Target, bifunctional adenosylcobinamide kinase/adenosylcobinamide-phosphate guanylyltransferase from Eubacteriales: MKIIVIGGTRSGKSFMAEELSKILNGKKSDILYLATMQPFCIEDKERINSHIERRKECNFKTLEVFSDISSIKNKIKLSDTILLDSVTTLLNNEMFKDKVIEKNISKRISKEILEISRLCKNIIIVSDYIFSDSIIYDDLVVNYSRELAYINRGIVKDFDIVIECINNNYIIHKGKAEGENLINEIY

Starting minibinder, 67 residues: MKKLTQEELFQMRINFYIYMLDFLEKNRDNPDKEKVKKKYRKLRKLQEKQEFTDPDKFYELYDEIVG

Backbone model:
Amino acid sequence: MKIIVIGGTRSGKSFMAEELSKILNGKKSDILYLATMQPFCIEDKERINSHIERRKECNFKTLEVFSDISSIKNKIKLSDTILLDSVTTLLNNEMFKDKVIEKNISKRISKEILEISRLCKNIIIVSDYIFSDSIIYDDLVVNYSRELAYINRGIVKDFDIVIECINNNYIIHKGKAEGENLINEIY
Amino acid sequence: MKKLTQEELFQMRINFYIYMLDFLEKNRDNPDKEKVKKKYRKLRKLQEKQEFTDPDKFYELYDEIVG
Repeated sequence: MKIIVIGGTRSGKSFMAEELSKILNGKKSDILYLATMQPFCIEDKERINSHIERRKECNFKTLEVFSDISSIKNKIKLSDTILLDSVTTLLNNEMFKDKVIEKNISKRISKEILEISRLCKNIIIVSDYIFSDSIIYDDLVVNYSRELAYINRGIVKDFDIVIECINNNYIIHKGKAEGENLINEIY
Repeated sequence: MKKLTQEELFQMRINFYIYMLDFLEKNRDNPDKEKVKKKYRKLRKLQEKQEFTDPDKFYELYDEIVG
């Protein structure tokens, strides 16, 4: 089962994705959590630690993967359920890793994510909501937003279930019957 | 007339967002910033309507706004 959960800040997307991963994984093994956030300040470290502590209590095994997500392929079993939180942070890490932004970076990241999705039983991906009404004429923000949209487009096309979270509500854009059944087990 | 599915509408929403960012990138060095902002607002209004069942008509209106 391949699921993408898209939403903005405080949309409930991480909670949704965590609950869906538990339902799909069952009680047989730990969920493989791919943590992409690097601590850049004290506040980031506190947020990371809070997420780590919560996941320990919920049978998650954390792998820190800030860039080069393909590096974890030899650690994945076909029976695994993977939670990637988030594509947004992964792209940020990859784009601003070096002084020169890689050409076609969204194509590489999409390819790597899709390859990983074929190596496990279930994958749940969290991505950011990029349909903001605000205009920011910062060239880096525009380029970043465009690359994220390319990644989301590729994943949405390939994945089984597409969920958008809005203010702790949701809309299922793809895979509605299966998506509703899974979400009903949460609430 | 056939309505677009929820999946097709969401794909179209992503594609249009990409086209709007392409417009901004192509115009980053345009000295007439107010003209660019005005066109961008028109593109956002076109996206918000989401009334198109014909992708060719949607792109025609996009091209008309962009010039």

The binder's first helix runs from target strand residues Glu164, His173 and Lys174 along a helix bearing Arg153 and Arg146. Its second helix meets the target loop spanning Tyr129 to Tyr137. Residues numbered above 100 are the target's, and the rest are the binder's unless stated otherwise. Each variant is made from the parent sequence, the best design so far. All structures and binding changes are computed predictions, not laboratory measurements.

Binder Gln6 hydrogen-bonds to target His173, Leu21 lies against Val142, Ser145 and Arg146, and Arg28 touches Asp139. Would Q6Y+L21T+R28W outcompete the starting sequence? No, it is predicted to lose heavily. Thr21 hydrogen-bonds to Arg146 and Trp28 spreads over Tyr137 to Asp139, but Tyr6 only grazes His173. The new contacts may not repay the loss of leucine's bulk and glutamine's hydrogen bond.

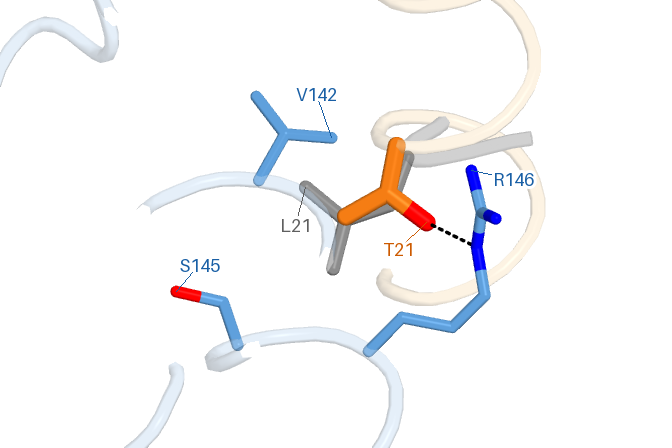
L21T beside target Val142, Ser145 and Arg146, with the old side chain gray, the new one orange and target residues blue. Each close-up shows one of several predicted models, with close polar atoms joined by dashes; the text goes by what most predictions agree on, which may be fewer bonds.

Asn15 hydrogen-bonds to Arg153, Tyr17 to the Ile130 backbone, and Ile18 nestles among Ala149, Tyr150 and Arg153. How does N15W+Y17L+I18D affect the favorability of binding? It drops sharply in the prediction. No reliable bound arrangement emerges, possibly because two hydrogen bonds are removed and a charge enters a largely nonpolar contact.

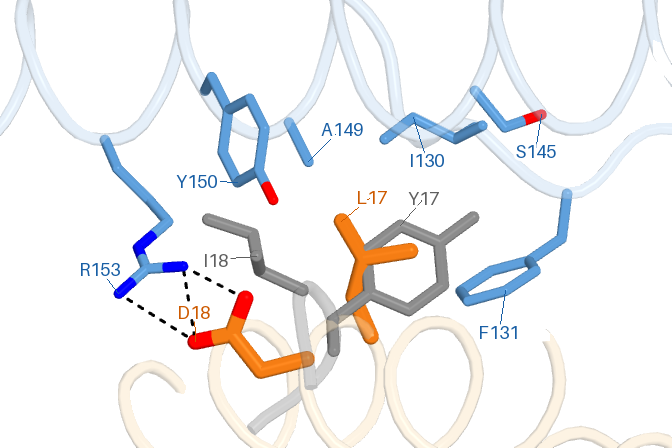
Y17L and I18D near target Ile130, Phe131, Ala149, Tyr150 and Arg153.

Asn15 bonds to Arg153, while Asp22 and Glu25 both form salt bridges with Arg146. Where does N15D+D22E+E25Y land relative to the parent sequence? Above it in predicted binding, so these mutations are carried forward. Asp15 pairs with Arg153, Glu22 holds Arg146 and hydrogen-bonds to Tyr150, and Tyr25 rests against Asn143 and Arg146. Giving each arginine its own acidic partner probably helps, as may glutamate's longer reach.

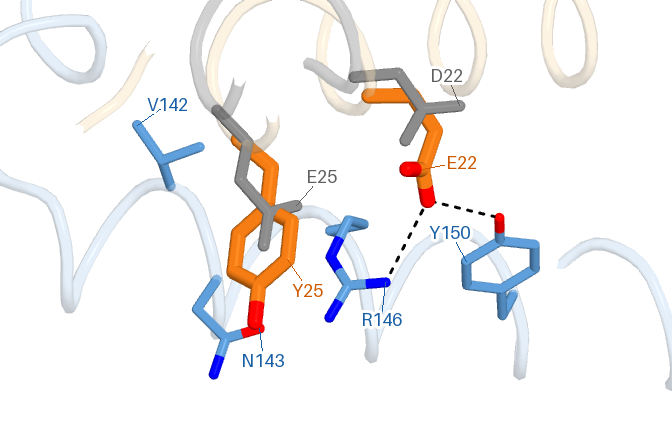
D22E and E25Y near target Asn143, Arg146 and Tyr150.

Glu7 forms a salt bridge with Lys174 and a backbone hydrogen bond with His173, Ile14 contacts Arg153 and Val156, and Lys37 touches Tyr137. How does E7Q+I14W+K37F fare against the parent sequence? It is predicted to fare much worse. Gln7 loses both polar links, although Phe37 still meets Tyr137. Trp14 reaches Tyr129 and Phe131 while Phe10 leaves target Ile6, suggesting that the large ring shifts the helix.

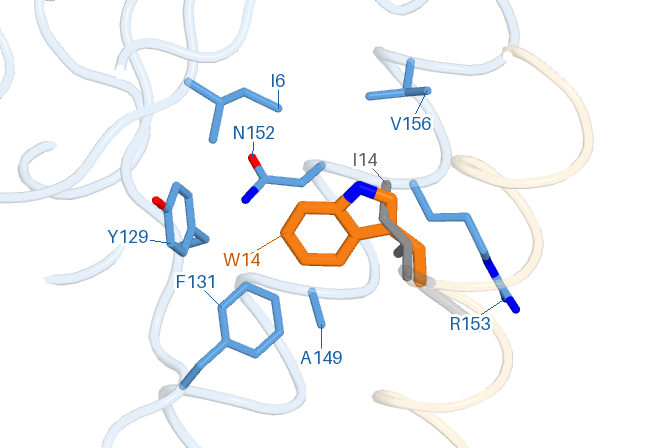
I14W among target Tyr129, Phe131, Arg153 and Val156.

Ile18 sits by Ala149, Tyr150 and Arg153, Leu21 by Ser145 and Arg146, and Arg44 pairs with Asp133. Would I18R+L21F+R44K outcompete the parent sequence? No, it is expected to lose by a wide margin. The binder cannot be placed with confidence. Repulsion between Arg18 and the target's arginines, or crowding by Phe21, could be responsible.

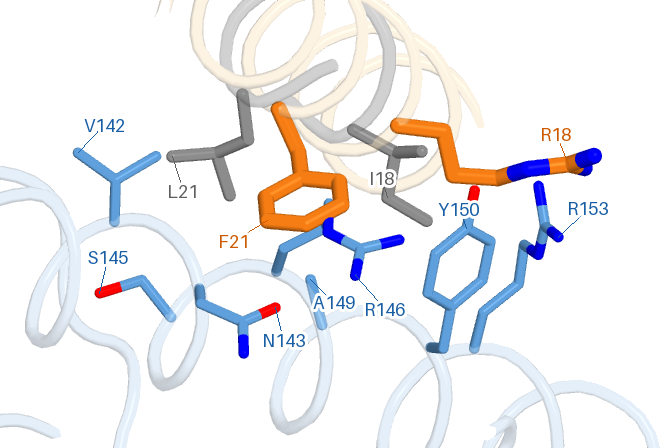
L21F and I18R, laid onto the parent's pose, near target Ser145, Arg146, Tyr150 and Arg153.

Glu7, Arg13, Glu22 and Arg44 form salt bridges with Lys174, Glu164, Arg146 and Asp133, respectively. What does E7Q+R13M+E22Q+R44K do to the favorability of binding? Predicted favorability falls steeply, and the binding geometry becomes uncertain. Neutralizing three of these side chains plausibly removes charge pairing that aligns the first helix.

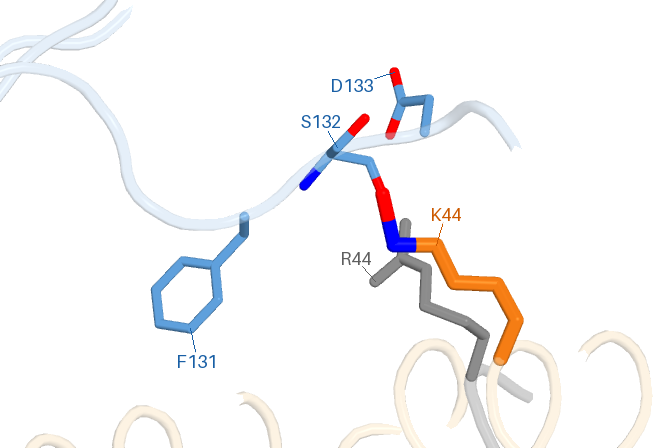
R44K beside target Phe131, Ser132 and Asp133.

Gln6 touches His173, Arg13 bonds to Tyr129 and Glu164, and Tyr17 contacts Ile130, Phe131 and Ala149. Where does Q6R+R13Q+Y17S land relative to the parent sequence? Below it, as modelled. Arg6 adds contact with Ile171, but Gln13 merely brushes Phe131, and Ser17 lacks tyrosine's hydrogen bond to the Ile130 backbone. The lost polar links, including the Glu164 salt bridge, may explain the decline.

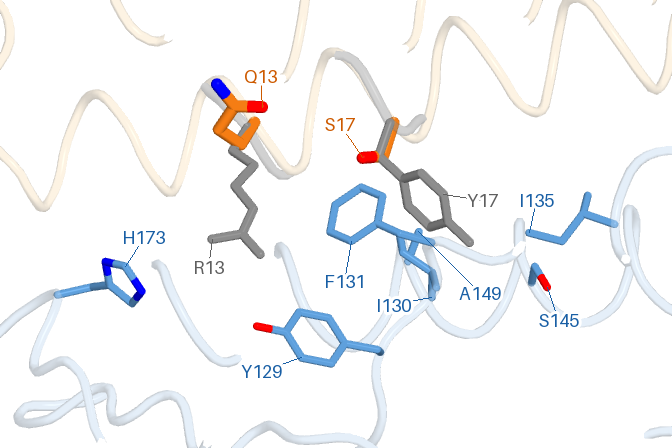
Y17S and R13Q near target Tyr129, Ile130, Phe131 and Ala149.

Tyr17 bonds to the Ile130 backbone, Met20 has no stable target contact, and Gln47 grazes Phe131. How does Y17S+M20I+Q47Y fare? It fares better in the prediction and becomes the parent sequence. Ser17, Ile20, Leu21 and Tyr47 all contact Phe131, although Arg13 loses its bond to Tyr129 and Arg44 its bridge to Asp133. Small Ser17 may leave room for nonpolar neighbors to enclose Phe131. Since Y17S also appears in the preceding loss, its companions evidently matter.

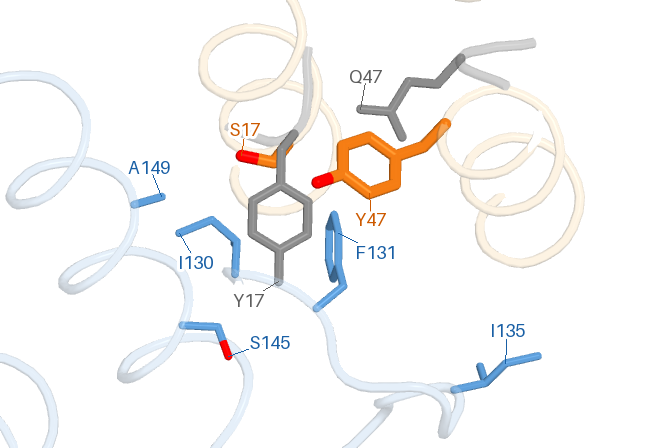
Y17S and Q47Y near target Ile130, Phe131 and Ile135.

Tyr25 rests on Arg146, Tyr40 on Ile135 and Tyr47 on Phe131. Would Y25I+Y40S+Y47Q outcompete the parent sequence? No, it is predicted to lose. Ile25 adds Val142 and Ser40 hydrogen-bonds to Tyr137, but Gln47 hardly reaches Phe131, and Ile20, Leu21 and Arg44 all leave that ring. Phe10 and Arg13 now touch it, apparently without making up for the opened enclosure.

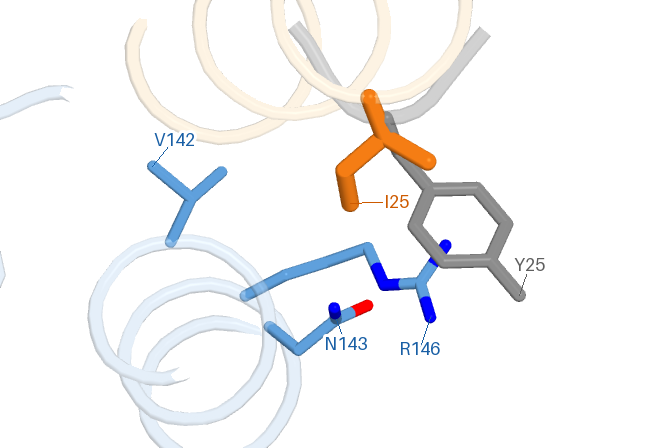
Y25I beside target Val142, Asn143 and Arg146.

Glu7 holds His173 and Lys174, Tyr25 lies on Arg146, and Arg28 skims Asp139. How is the favorability of binding affected by E7N+Y25M+R28H? It is computed to go far down, with no dependable complex. Short, neutral asparagine cannot supply the Lys174 salt bridge, a possible cause shared with the E7Q variants.

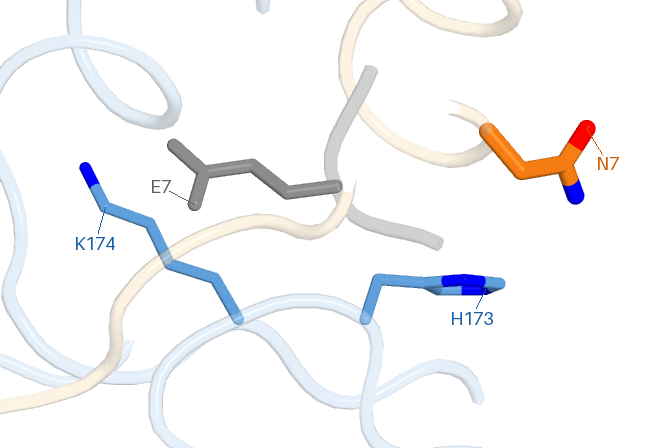
E7N, laid onto the parent's pose, beside target His173 and Lys174.

Lys37 touches Tyr137 and Arg41 touches Ile135, while loop residues Glu51 and Phe52 make no lasting target contact. Where does K37F+R41K+E51P+F52Y land relative to the parent sequence? Above it in the prediction, and all four mutations are kept. Phe37 spans Ile135 and Tyr137, whereas the other three do not consistently reach the target. An aromatic ring plausibly suits this nonpolar patch, but K37F also occurs in an earlier loss, and the other mutations could act through the binder's fold.

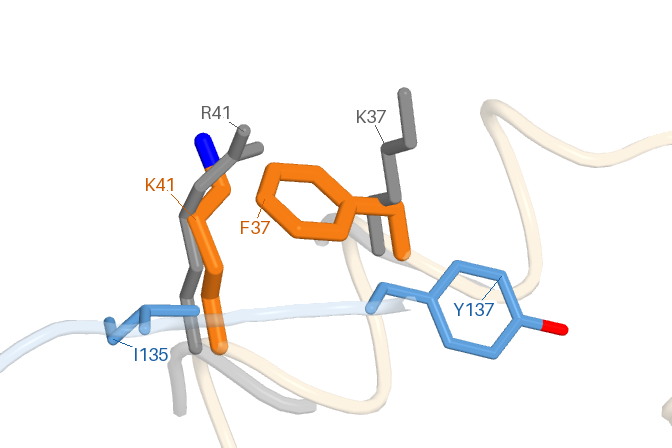
K37F and R41K beside target Ile135 and Tyr137.

Glu7 pairs with Lys174, and Phe10 sits among target Ile6, Val156, Val162 and His173. Arg44 and Tyr47 both contact Phe131. How does E7L+F10Y+R44E+Y47I fare against the parent sequence? Far worse, as modelled. Leu7 keeps the backbone bond to His173 but not the salt bridge, and Tyr10 loses Val156. Glu44 turns to Tyr129 and Ile47 leaves Phe131, so the hold on both strands and loop probably suffers.

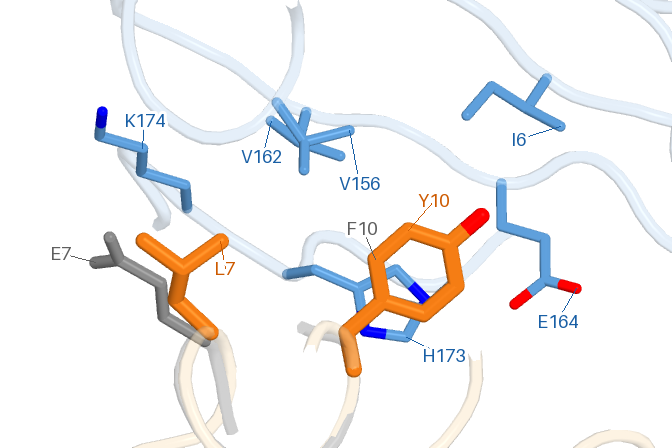
F10Y and E7L near target Ile6, Val156, Val162, His173 and Lys174.

Arg13 pairs with Glu164, Ile18 contacts Ala149, Tyr150 and Arg153, and Glu22 bonds to Arg146 and Tyr150. Would R13I+I18L+E22D outcompete the parent sequence? No, a large loss is predicted. Leu18 and Asp22 retain those partners, but Ile13 trades the salt bridge for contact with Phe131, from which Ile20 and Leu21 withdraw. That rearrangement may outweigh new bonds from Arg28 to Asp139 and Tyr47 to Glu164.

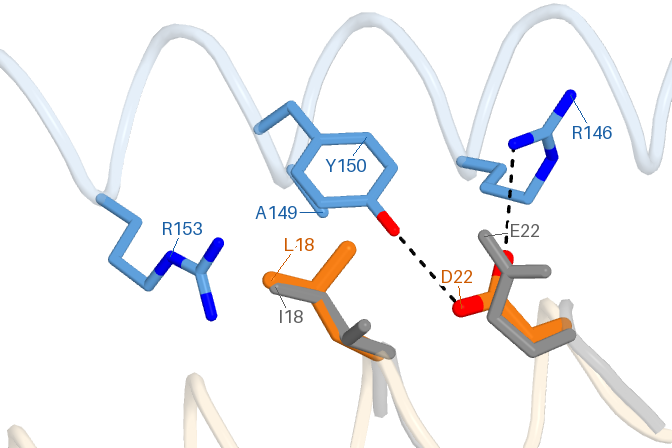
I18L and E22D beside target Arg146, Ala149, Tyr150 and Arg153.

Ser17 touches Ile130 and Phe131, and Tyr40 touches Ile135 and Ile136. Arg44 lies along Phe131 and Ile135 and hydrogen-bonds to the Ser132 backbone. How does S17Q+Y40F+R44Y affect the favorability of binding? A steep fall is expected. Phe40 keeps its neighbors and adds Asp133, but Gln17 loses Ile130, and Tyr44 loses Ile135 and the backbone bond. A rigid ring may follow this loop less well than flexible arginine.

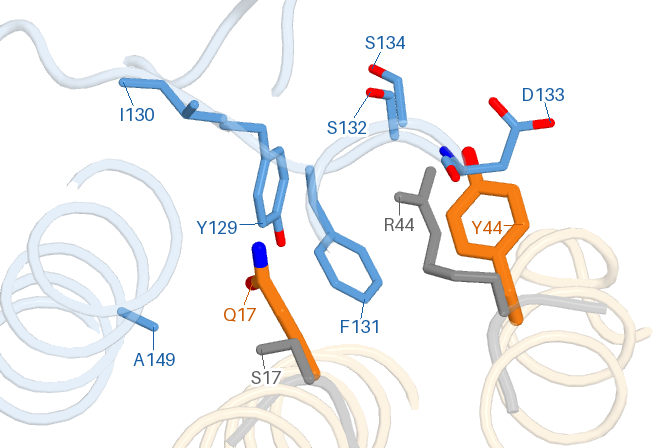
R44Y and S17Q near target Ile130, Phe131, Ser132 and Asp133.

Gln6 hydrogen-bonds to His173, while Ser17 and Arg44 both meet Phe131. Where does Q6K+S17Q+R44Y land relative to the parent sequence? Far below it in predicted binding. Lys6 approaches the like charge of Lys176, Gln17 exchanges Ile130 for Tyr129, and Tyr44 has no persistent target contact. Repulsion may contribute, though the two mutations shared with the previous variant are also suspects.

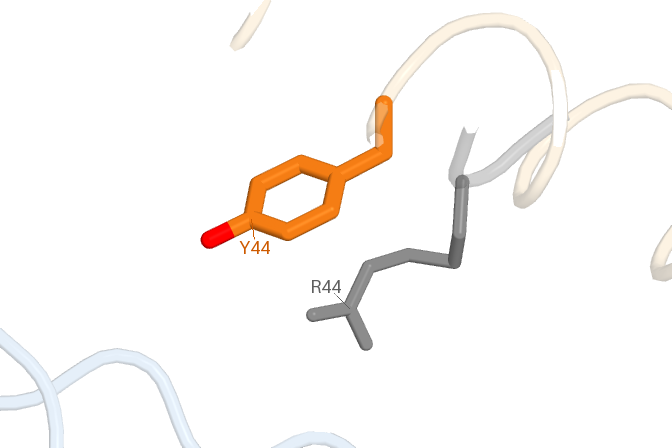
R44Y, with the old binder laid onto the new pose and no target residue near enough to draw.

Arg13 pairs with Glu164, Tyr25 rests on Arg146, and Arg44 holds Phe131, Ser132 and Ile135. Briefly, how does R13E+Y25N+R44M fare? It is computed to fare much worse. Asn25 still meets Arg146, but Glu13 disengages, Met44 keeps only Phe131, and Phe37 loses Ile135. Acidic Glu164 probably disfavors Glu13, and methionine cannot donate arginine's hydrogen bond.

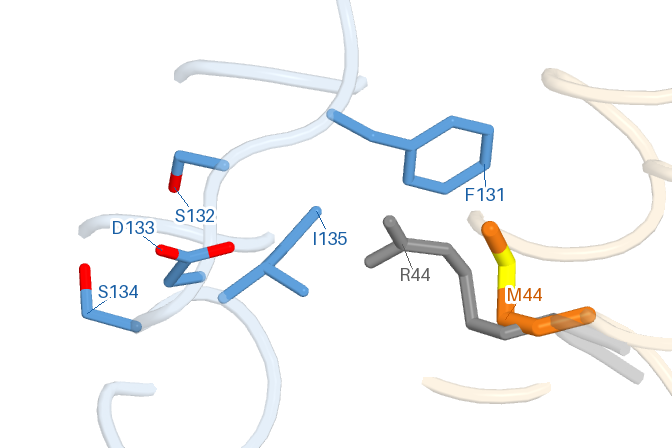
R44M beside target Phe131, Ser132 and Ile135.

Gln11 lightly brushes Val156 and Lys157, Ser17 sits against Ile130 and Phe131, and Arg28 grazes Asp139. Would Q11E+S17L+R28H outcompete the parent sequence? No, it is predicted to fall far behind. Without a trustworthy bound structure, contacts cannot explain why. Branched leucine may fit position 17 poorly, though size alone is an unlikely reason, since earlier parent sequences accommodate tyrosine.

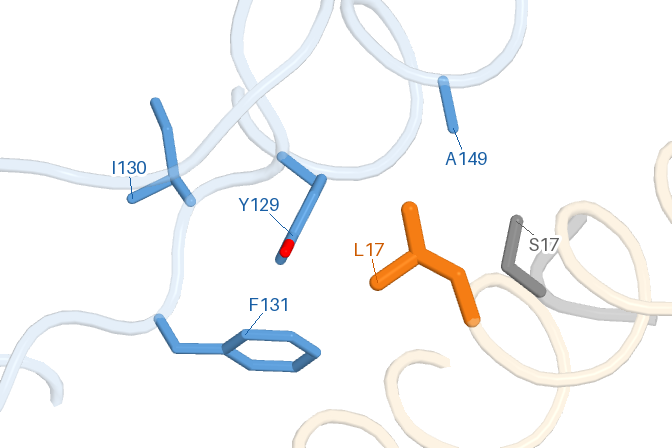
S17L near target Tyr129, Ile130, Phe131 and Ala149.

Glu7 bonds to His173 and Lys174, Phe10 occupies the pocket by Val156 and Val162, and Arg44 and Tyr47 lie against Phe131. What does E7H+F10S+R44Y+Y47L do to the favorability of binding? It drops greatly in the prediction, leaving the binder's position uncertain. Serine is probably too small and polar for the pocket, and the Lys174 charge pair is presumably lost too.

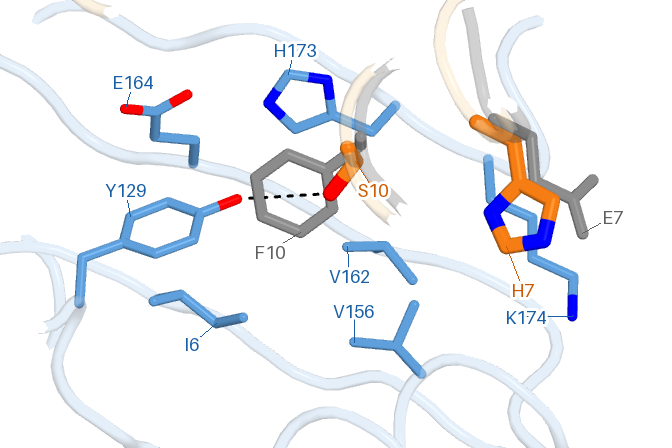
F10S and E7H near target Ile6, Val156, Val162, His173 and Lys174.

The best design overall carries N15D+Y17S+M20I+D22E+E25Y+K37F+R41K+Q47Y+E51P+F52Y and is predicted to bind far better than the start, with a confidently modelled interface.

Its sequence: MKKLTQEELFQMRIDFSIYILEFLYKNRDNPDKEKVFKKYKKLRKLYEKQPYTDPDKFYELYDEIVG

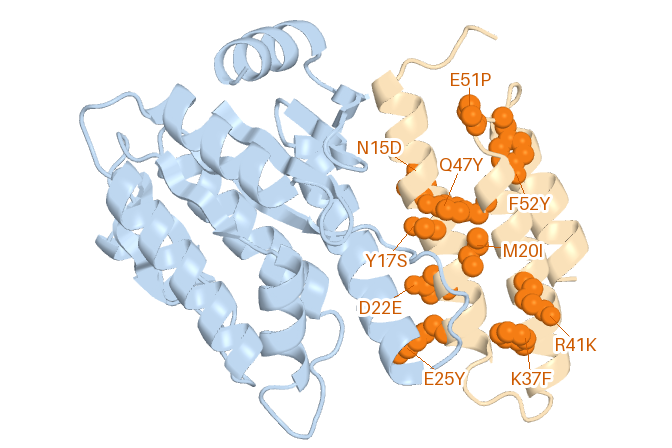
The whole final complex, with the target pale blue, the binder pale orange and side chains that differ from the start as orange spheres.

Because every variant combines mutations, preferences at single positions remain inferences. The predictions favor a first helix whose charges complement the target's: Glu7 for Lys174, Arg13 for Glu164, Asp15 for Arg153 and Glu22 for Arg146. Between these, they favor nonpolar side chains of fitting shape, with Phe10 in the pocket by target Ile6 and Val162, and Ile14, Ile18 and Leu21 along the target helix. At the target loop, they favor small Ser17 together with Ile20 and Tyr47 around Phe131, aromatic Phe37 and Tyr40 over Ile135 to Tyr137, and Arg44 bonding to the Ser132 backbone.

The predictions disfavor removing the charge at binder position 7 or 13, replacing Phe10 or Arg44, putting a charge at 18, and placing tryptophan at 14 or leucine or glutamine at 17. Extra contacts at the edges do not appear to compensate when the central packing or the first helix's salt bridges are lost.